The starting design is a 78-residue minibinder directed at a bacterial BPL/LPL catalytic domain-containing protein.

Target sequence: MGFLSYLTYCLKNDKLLRWSDKCMPLKIYVAPFRWYKEKGNEYFYYAMIKEAFDIWKKASGGKLSFEFVDNLYASQINIEWKRVDRSSLGHCLFNFDNEGRLFSAEIEIGLSDGLIHRQYEDKNEVRHTIIHEIGHALGVNHSPYPEDIMYVPHQYGVTSVSKRDILTLKWLYNFPVGVTQKEILAHYNLNSAHTLDHLIYFLENPDKKPNKEPLQQKMPKLQQEKVLHYEQDTLADINKYNLSLQNITVSSNMQEYFKKIRIQKDLES

Starting binder sequence: MKKKIEIKLSKMDDIYIADVKLKDENGKVLNEGTLELDSKTGDEHTQIFLLDGQTYAEFIRFQEMLSRIDIKELIKLL

The two are predicted to dock like this:
């Protein structure tokens, strides 16, 4: 009983966010691990990163492929390590265009330095965070189901992807870039009473007949909203504390992407 | 000439969302992005929209601007 996926939750402006097939293999850079309590820890965390990408690669049924590179400027997905001494276990910044094509992602994974935040030395929790943040970099959003790796808040004891995570990623990369949920559903003769997760349920269960009444799907509930307006001097005025923390900048190979866009626009003029 | 920043701050279940638009004096959107904060884990996510005609320098400058916004301080205004 219930949905096999949560792909409806991954929509932005009714479109899925994913890497185009032309991007494969995606180039992955992992920053040097610099926190050190025992020799060999860097090999363990690198292996954990590679394992996590392999998990998502397998879930894609061969649509995803990855190549680890030594040069940050050659990468599309960058991974950095940070000290867990603030309030965050991980962070993912990702960039996409109007068609929902991802073109860069930057991941930070929080680690304990072994002195102040020893409770974050649990390797299973670091594994969870790594898999979760890579999911975001691939276009997977939060799941509403607590057993899924993409559920929030972080669930202790969830150490890998669920079947629902796998099927969500599988179907994310089986629908074309640039199409809306509405267009996909219409192609399959489904209407606005359905979602992509209803469609996936039918596609994964071809012997079942559609019910007259679709299963209800819980959607996020808006609880509060406020619109704020600032003048051009706002960066200096918003929060001086934030200025000391904001140097989470990651390099990506975005210059090549912008060159491609510029060349295309010049040809079209 | 003064640019304006519009932030639509919202809470969806346990996720705070700040939709940020940088506008010129005439109201034209120059850049657009989203900051998200998981209220229970403290995890943050940033999304930046690539707009038609945007240069690399404009995109990077907006990304730097977003990195200076502390959503943890903004949610205090809800």
């Amino acid at each position: 009983m219930g949905f096999l996926s949560y792909l409806t939750y991954c929509l932005k402006n009714d479109k899925l966010l994913r890497w185009s097939d032309k991007c494969m293999p995606l180039k992955i850079y992992v920053a040097p691990f610099r926190w050190y309590k025992e020799k060999g820890n860097e090999y363990f965390y690198y292996a954990m990163i590679k394992e996590a990408f392999d998990i998502w690669k397998k879930a894609s049924g061969g649509k995803l492929s990855f190549e680890f590179v030594d040069n940050l400027y050659a990468s599309q997905i960058n991974i950095e390590w940070k000290r867990v001494d603030r309030s965050s276990l991980g962070h993912c910044l990702f960039n996409f265009d109007n068609e929902g094509r991802l073109f860069s992602a930057e991941i930070e994974i929080g680690l304990s330095d072994g002195l102040i935040h020893r409770q974050y030395e649990d390797k299973n929790e670091v594994r969870h965070t790594i898999i979760h943040e890579i999911g975001h970099a691939l276009g997977v959003n939060h799941s509403p189901y607590p057993e899924d790796i993409m559920y929030v808040p972080h669930q202790y004891g969830v150490t890998s992807v669920s079947k629902r995570d796998i099927l969500t990623l599988k179907w994310l990369y089986n629908f074309p870039v640039g199409v809306t949920q509405k267009e996909i559903l219409a192609h399959y003769n489904l209407n606005s009473a359905h979602t992509l997760d209803h469609l996936i349920y039918f596609l994964e269960n071809p012997d079942k007949k559609p019910n007259k009444e679709p299963l209800q799907q819980k959607m996020p509930k808006l609880q509060q909203e406020k619109v704020l307006h600032y003048e051009q001097d706002t960066l200096a005025d918003i929060n001086k504390y934030n200025l000391s923390l904001q140097n989470i900048t990651v390099s990506s190979n975005m210059q090549e992407y912008f060159k491609k866009i510029r060349i295309q626009k010049d040809l079209e003029s | 000439m003064k640019k304006k920043i519009e932030i639509k701050l919202s809470k969806m279940d346990d996720i705070y969302i700040a939709d940020v638009k940088l506008k010129d004096e005439n109201g034209k959107v120059l850049n657009e992005g989203t900051l998200e904060l998981d209220s229970k884990t403290g995890d943050e996510h940033t999304q930046i929209f690539l707009l038609d005609g945007q240069t690399y320098a404009e995109f990077i400058r907006f990304q730097e601007m977003l990195s200076r916004i502390d959503i943890k301080e903004l949610i205090k205004l809800l």

All structures and binding outcomes described here are computed, and none has been measured experimentally.

The binder pairs two of its strands with the target's backbone. Its first strand, around I5 to K11, runs along target Q223 to Y230, while its fourth, D43 to F49, follows target G90 to F96. Binder L50, Y56 and F59 cover a largely hydrophobic target patch that includes F103, M254 and F258. Each variant is compared with the baseline, the best design so far, which is initially the starting design.

## Variant 1: M12E

Binder M12, which ends the first strand against target P220, K221 and L222, becomes glutamate. Predicted binding is weaker, and the variant has no reliable placement. A charged side chain may be a poor partner for the nonpolar proline and leucine.

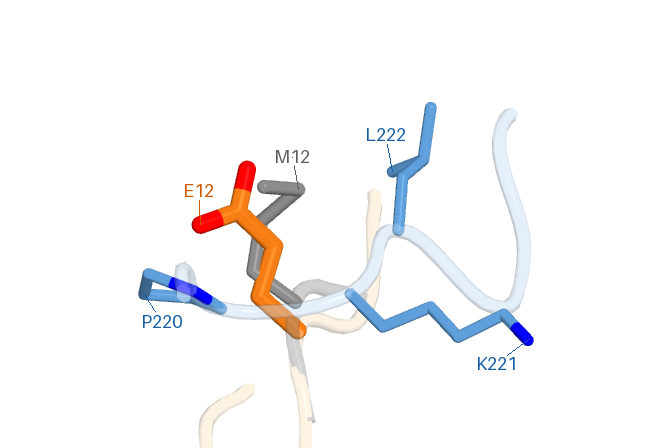
M12E is shown beside target P220, K221 and L222, with the old side chain gray, the new one orange and target residues blue. These views use one predicted model apiece and draw its polar contacts as dashes; the description keeps to bonds found in a majority of the models.

## Variant 2: I7E and I69T

Binder I7 pairs with the backbone of target L228 and rests on Y230, while loop residue I69 meets target I238. Making both polar leaves predicted binding much weaker, with no dependable pose. Lost hydrophobic packing is a likely cause, although the edits cannot be separated.

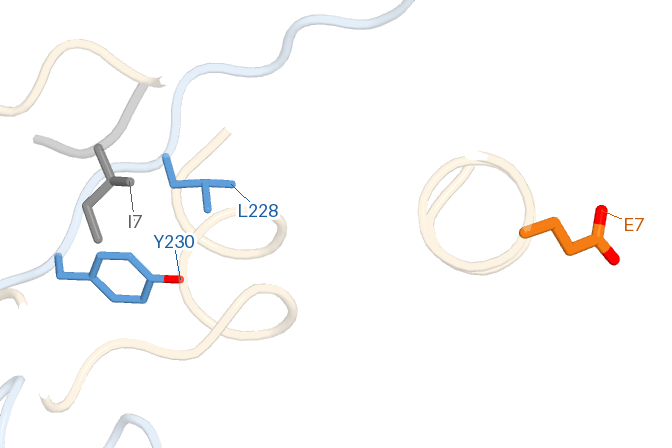
I7E is overlaid on the baseline pose near target L228 and Y230.

## Variant 3: H45S and T46F

In the binder's fourth strand, H45 touches target C92 and hydrogen-bonds to H136. Binder T46 hydrogen-bonds to target H91, touches L93 and pairs with the backbone of C92 and F94. Together the edits weaken predicted binding. The new contacts are uncertain, but altered side-chain hydrogen bonding may contribute.

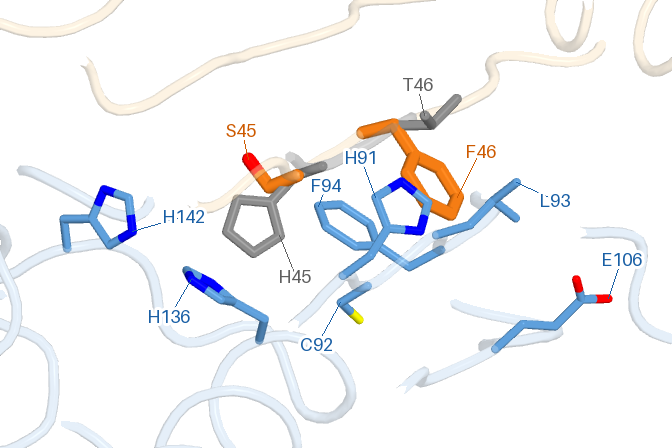
H45S and T46F are overlaid on the baseline pose by target H91 to F94 and H136.

## Variant 4: E36Q

This edit removes the charge from binder E36, a third-strand residue with no consistent target contact. Predicted binding is weaker and the pose is unresolved. The contacts do not explain this result.

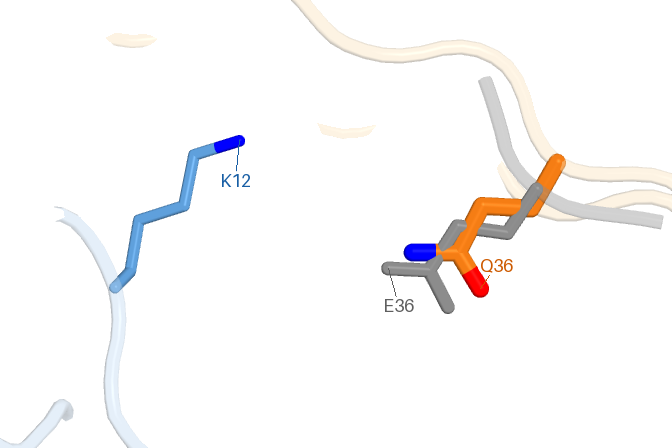
E36Q is shown with target K12.

## Variant 5: I5T

Threonine replaces binder I5, whose backbone pairs with target Y230. Predicted binding is essentially unchanged, and the edit is not kept. T5 retains the pairing and touches target L235, while binder I48 gains contact with target L93. Threonine, also β-branched, probably supports the strand similarly.

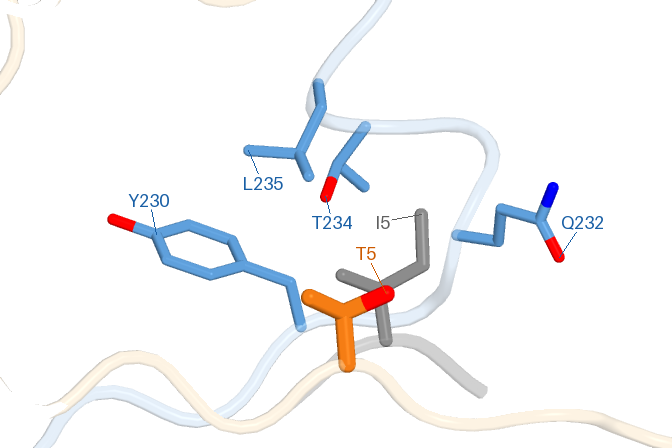
I5T is shown among target Y230, Q232 and L235.

## Variant 6: K8W

Binder K8 lies across target E225 and V227, forming a salt bridge with the glutamate. With tryptophan here, predicted binding is much weaker and no clear pose emerges. Losing the charge, adding a bulky ring, or both may disturb the paired strands.

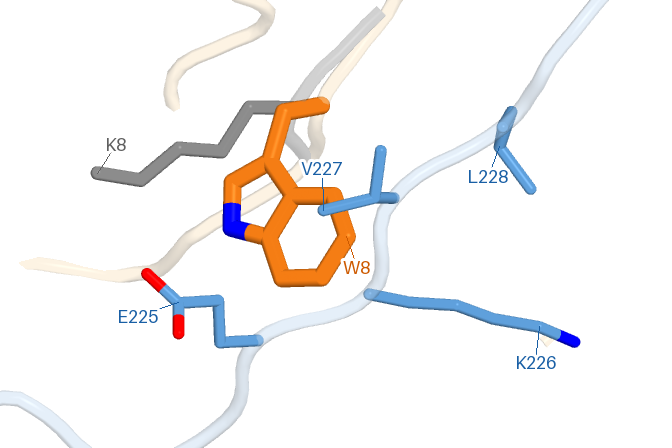
K8W is overlaid on the baseline pose along target E225 to L228.

## Variant 7: L51T and L78K

Binder loop residue L51 grazes target N98, and the terminal L78 rests against target Q224 and E225. Replacing both gives weaker predicted binding. The variant cannot be placed reliably, so lost leucine packing is only a tentative explanation.

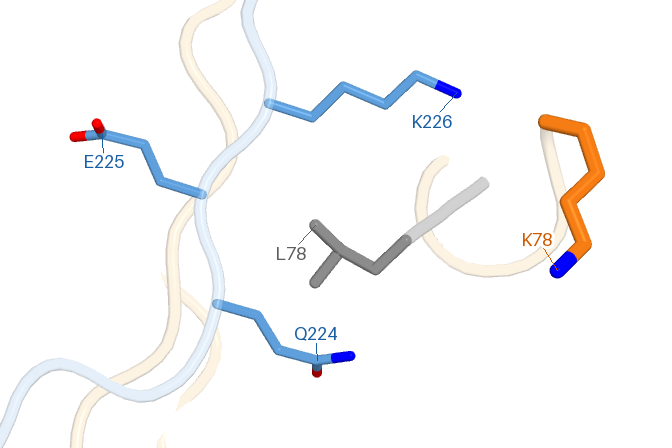
L78K is overlaid on the baseline pose near target Q224, E225 and K226.

## Variant 8: H45N and T46Y

Asparagine and tyrosine replace binder H45 and T46, the hydrogen-bond partners of target H136 and H91, respectively. Predicted binding becomes much weaker, without a trustworthy pose. The new pair may fit poorly along the target strand, but neither edit can be singled out.

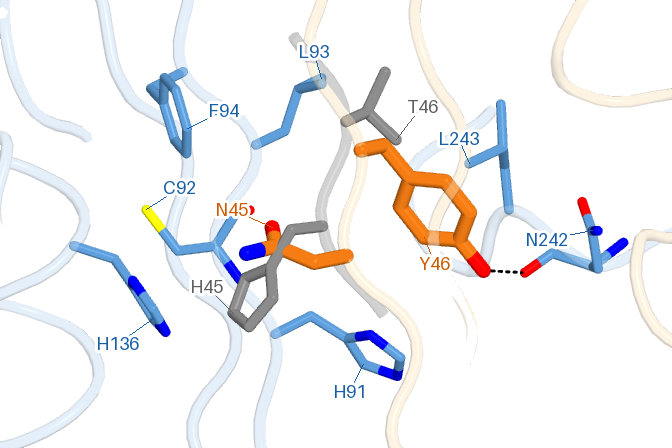
H45N and T46Y are shown with target H91 to F94, H136, N242 and L243.

## Variant 9: Q47E and I60V

Binder Q47 lies against target F94 and F96, while I60, in the binder's first helix, only brushes target M254. The result is much weaker predicted binding and an undefined pose. A negative charge beside two aromatic rings could be costly, though I60V may also contribute.

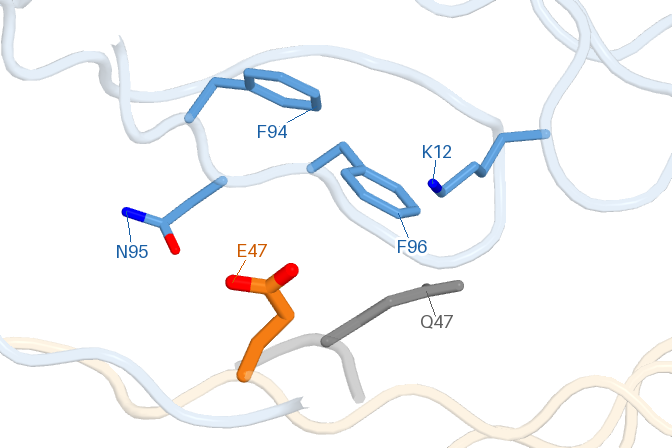
Q47E is shown near target K12, F94, N95 and F96.

## Variant 10: D13Q and S67Q

Binder loop residue D13 touches target P220 and bonds to the K221 backbone; helical S67 has marginal contact with target Q246. Two glutamines leave predicted binding about level, so the baseline stands. Q13 still touches target P220 and makes a backbone hydrogen bond with Q223, while Q67 skims target I248. The new bond may offset the loss at target K221.

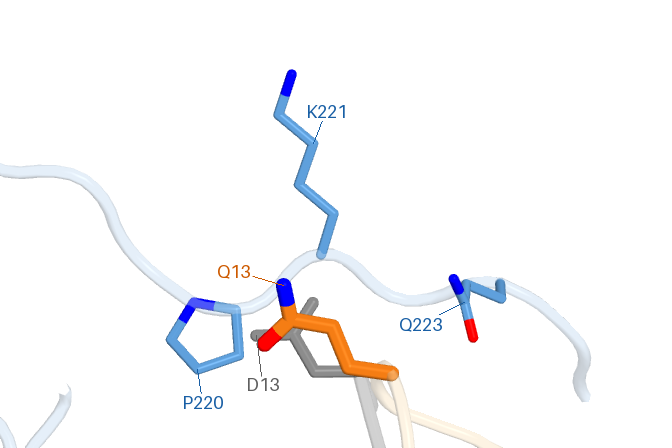
D13Q is shown beside target P220, K221 and Q223.

## Variant 11: T46F

Binder T46, which contacts target H91 through F94, now becomes phenylalanine alone. Predicted binding hardly moves, and the edit is not retained. F46 keeps the contacts with target L93 and F94, but hydrogen bonds from the fourth strand to target G90, H91 and C92 are lost. Binder I69 also leaves target I238, while binder D52 gains a possibly compensating salt bridge with target K265. This tolerance suggests that variant 3 suffers from H45S or from the combination.

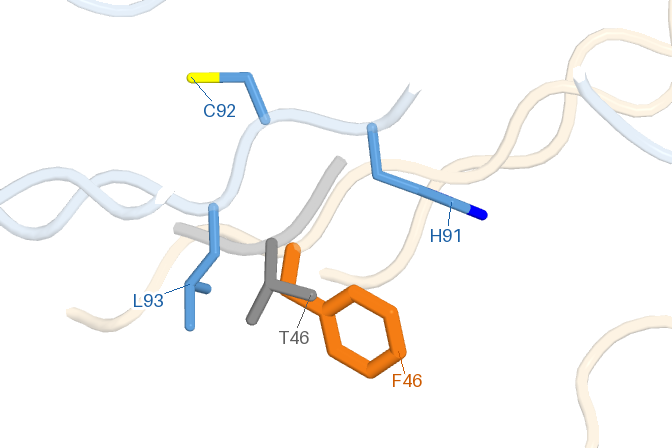
T46F is shown against target H91, C92 and L93.

## Variant 12: E6M and I7V

In the binder's first strand, E6 rests on target V227 and H229, and I7 contacts target L228 and Y230. The variant is comparable to the baseline in predicted binding and is not adopted. Both positions keep their partners, and binder L78 adds contact with target K226. A smaller hydrophobic residue appears sufficient at position 7.

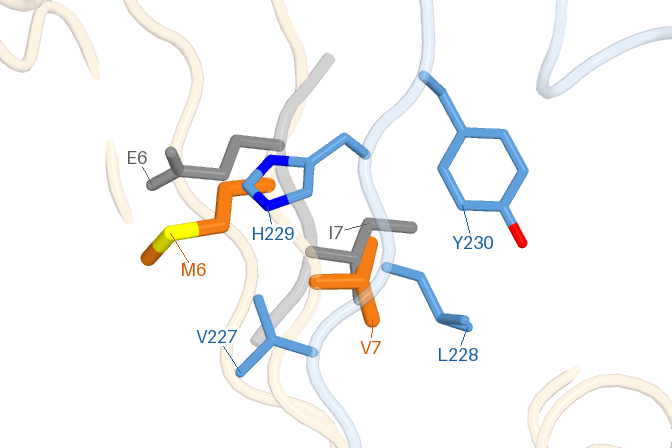
E6M and I7V are shown along target V227 to Y230.

## Variant 13: F49V

Valine replaces binder F49, which ends the fourth strand against target F96. Predicted binding is stronger, and this variant becomes the baseline. V49 touches both target F96 and D97. Binder D52 gains the salt bridge with target K265, and binder I69 loses target I238. Those two shifts also occur in variant 11 without benefit, so the local fit of a compact, strand-favoring side chain seems the likelier cause.

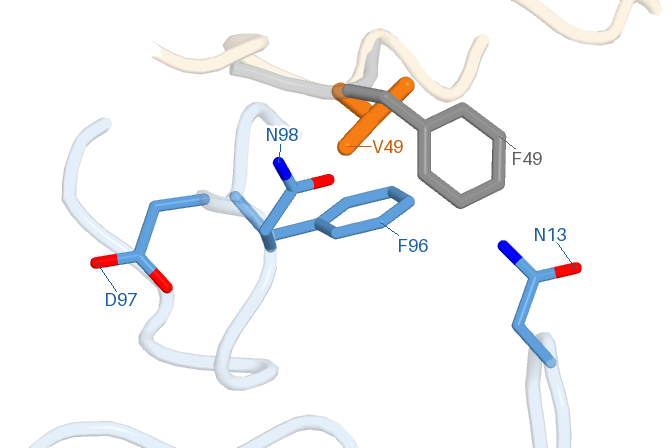
F49V is shown beside target F96, D97 and N98.

## Variant 14: V49M

The newly installed binder V49, in contact with target F96 and D97, becomes methionine. No appreciable change in predicted binding follows, and valine stays. M49 touches only target F96, which suggests that neither β-branching nor the D97 contact is essential. Replacing the rigid aromatic ring with an aliphatic group may matter more.

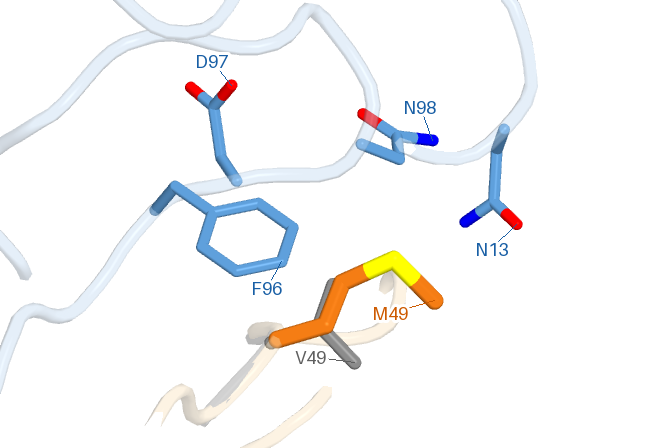
V49M is shown beside target F96, D97 and N98.

## Variant 15: Y56L

In the baseline, Y56 of the binder's first helix covers target V250, M254, Q255 and F258. Leucine gives similar predicted binding and is not carried forward. L56 retains target Q255 and F258, binder I60 picks up target V250, and the binder's D52 salt bridge disappears. The patch seems able to accommodate a smaller hydrophobic residue.

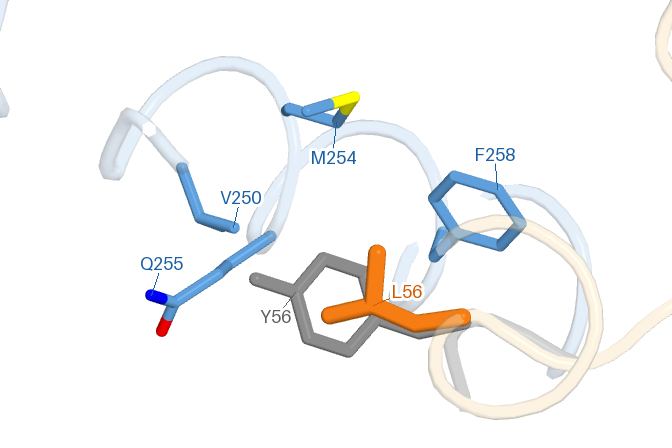
Y56L is shown among target V250, M254, Q255 and F258.

## Variant 16: M12I and E64Y

Binder M12 sits against target P220 to L222, whereas helical E64 has no steady target partner. Predicted binding is weaker with these edits. I12 keeps the same neighbors, and Y64 grazes target Q246. Binder L50 gains target Y257, but binder V49 and D52 lose target D97 and K265, respectively. These shifts do not reveal which edit is responsible.

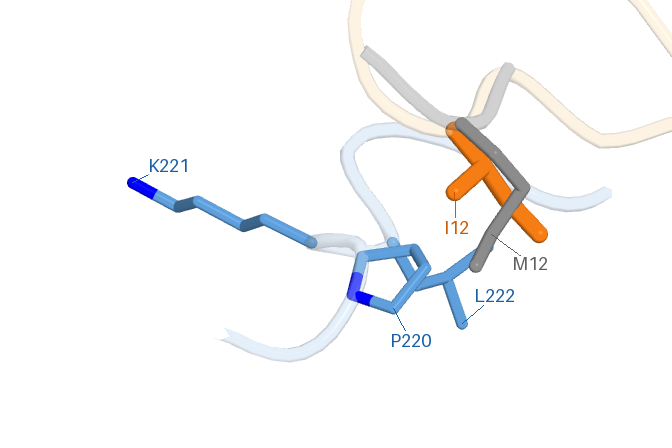
M12I is shown with target P220, K221 and L222.

## Variant 17: E44R and H45T

Binder E44 rests on target H91 and pairs with the C92 backbone. In the baseline, binder H45 touches target C92 and H136 and hydrogen-bonds to E133 and H136. Predicted binding is much stronger, and both edits are kept. R44 preserves its predecessor's contacts and adds backbone pairing with target G90, while T45 simply rests against target H136. The binder's V49 contact with target D97 and its D52 salt bridge are lost.

Extended strand pairing may explain the gain, helped by threonine's preference for strands. The charge reversal could also ease repulsion where binder D43 approaches target E133. Neither edit is tested alone, so the credit belongs to the pair.

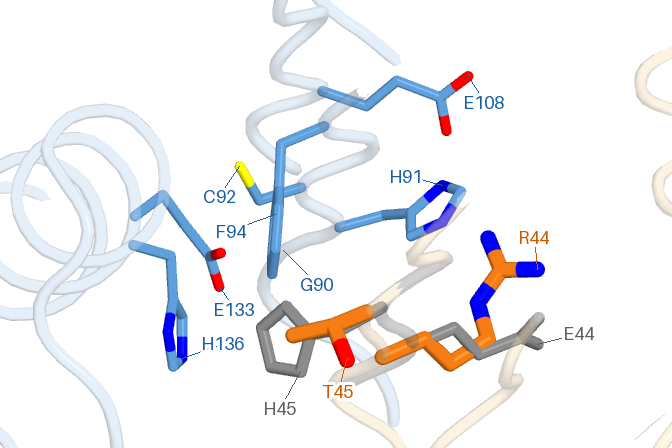
E44R and H45T are shown with target G90 to C92, E108, E133 and H136.

## The resulting design

Variant 17 is the best design overall, carrying E44R, H45T and F49V. Its interface is modelled with confidence, and its predicted binding is much stronger than that of the starting design.

Final binder sequence: MKKKIEIKLSKMDDIYIADVKLKDENGKVLNEGTLELDSKTGDRTTQIVLLDGQTYAEFIRFQEMLSRIDIKELIKLL

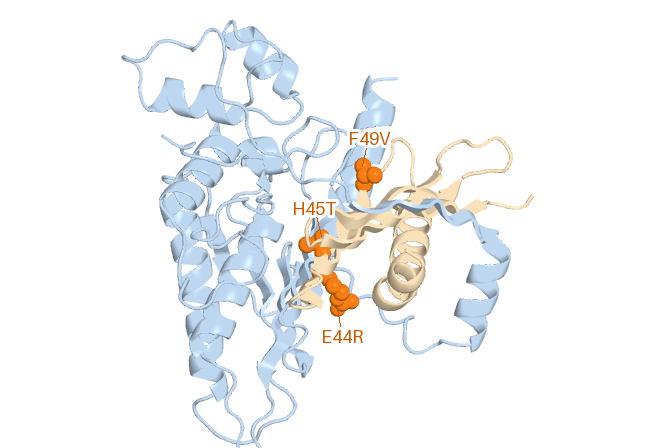
The final complex is shown with the target pale blue, the binder pale orange and the side chains that differ from the start as orange spheres.

## What the target favors

The predictions favor a binder that pairs backbone to backbone with both target segments, G90 to F96 and Q223 to Y230. In the binder's fourth strand, they favor arginine at 44 together with threonine at 45, and an aliphatic residue such as valine or methionine over phenylalanine at 49. Position 46 accepts threonine or phenylalanine. In the first strand, they support keeping lysine at 8 opposite target E225, isoleucine or valine at 7, and methionine at 12. Binder L50, Y56 and F59 supply hydrophobic cover around target F258, with leucine tolerated at 56.

The predictions argue against tryptophan at binder position 8, glutamate at 12 and, for unclear reasons, glutamine at 36. Glutamate at 7 or 47, facing target aromatic rings, and serine or asparagine at 45 also look unfavorable, although that evidence comes only from paired edits.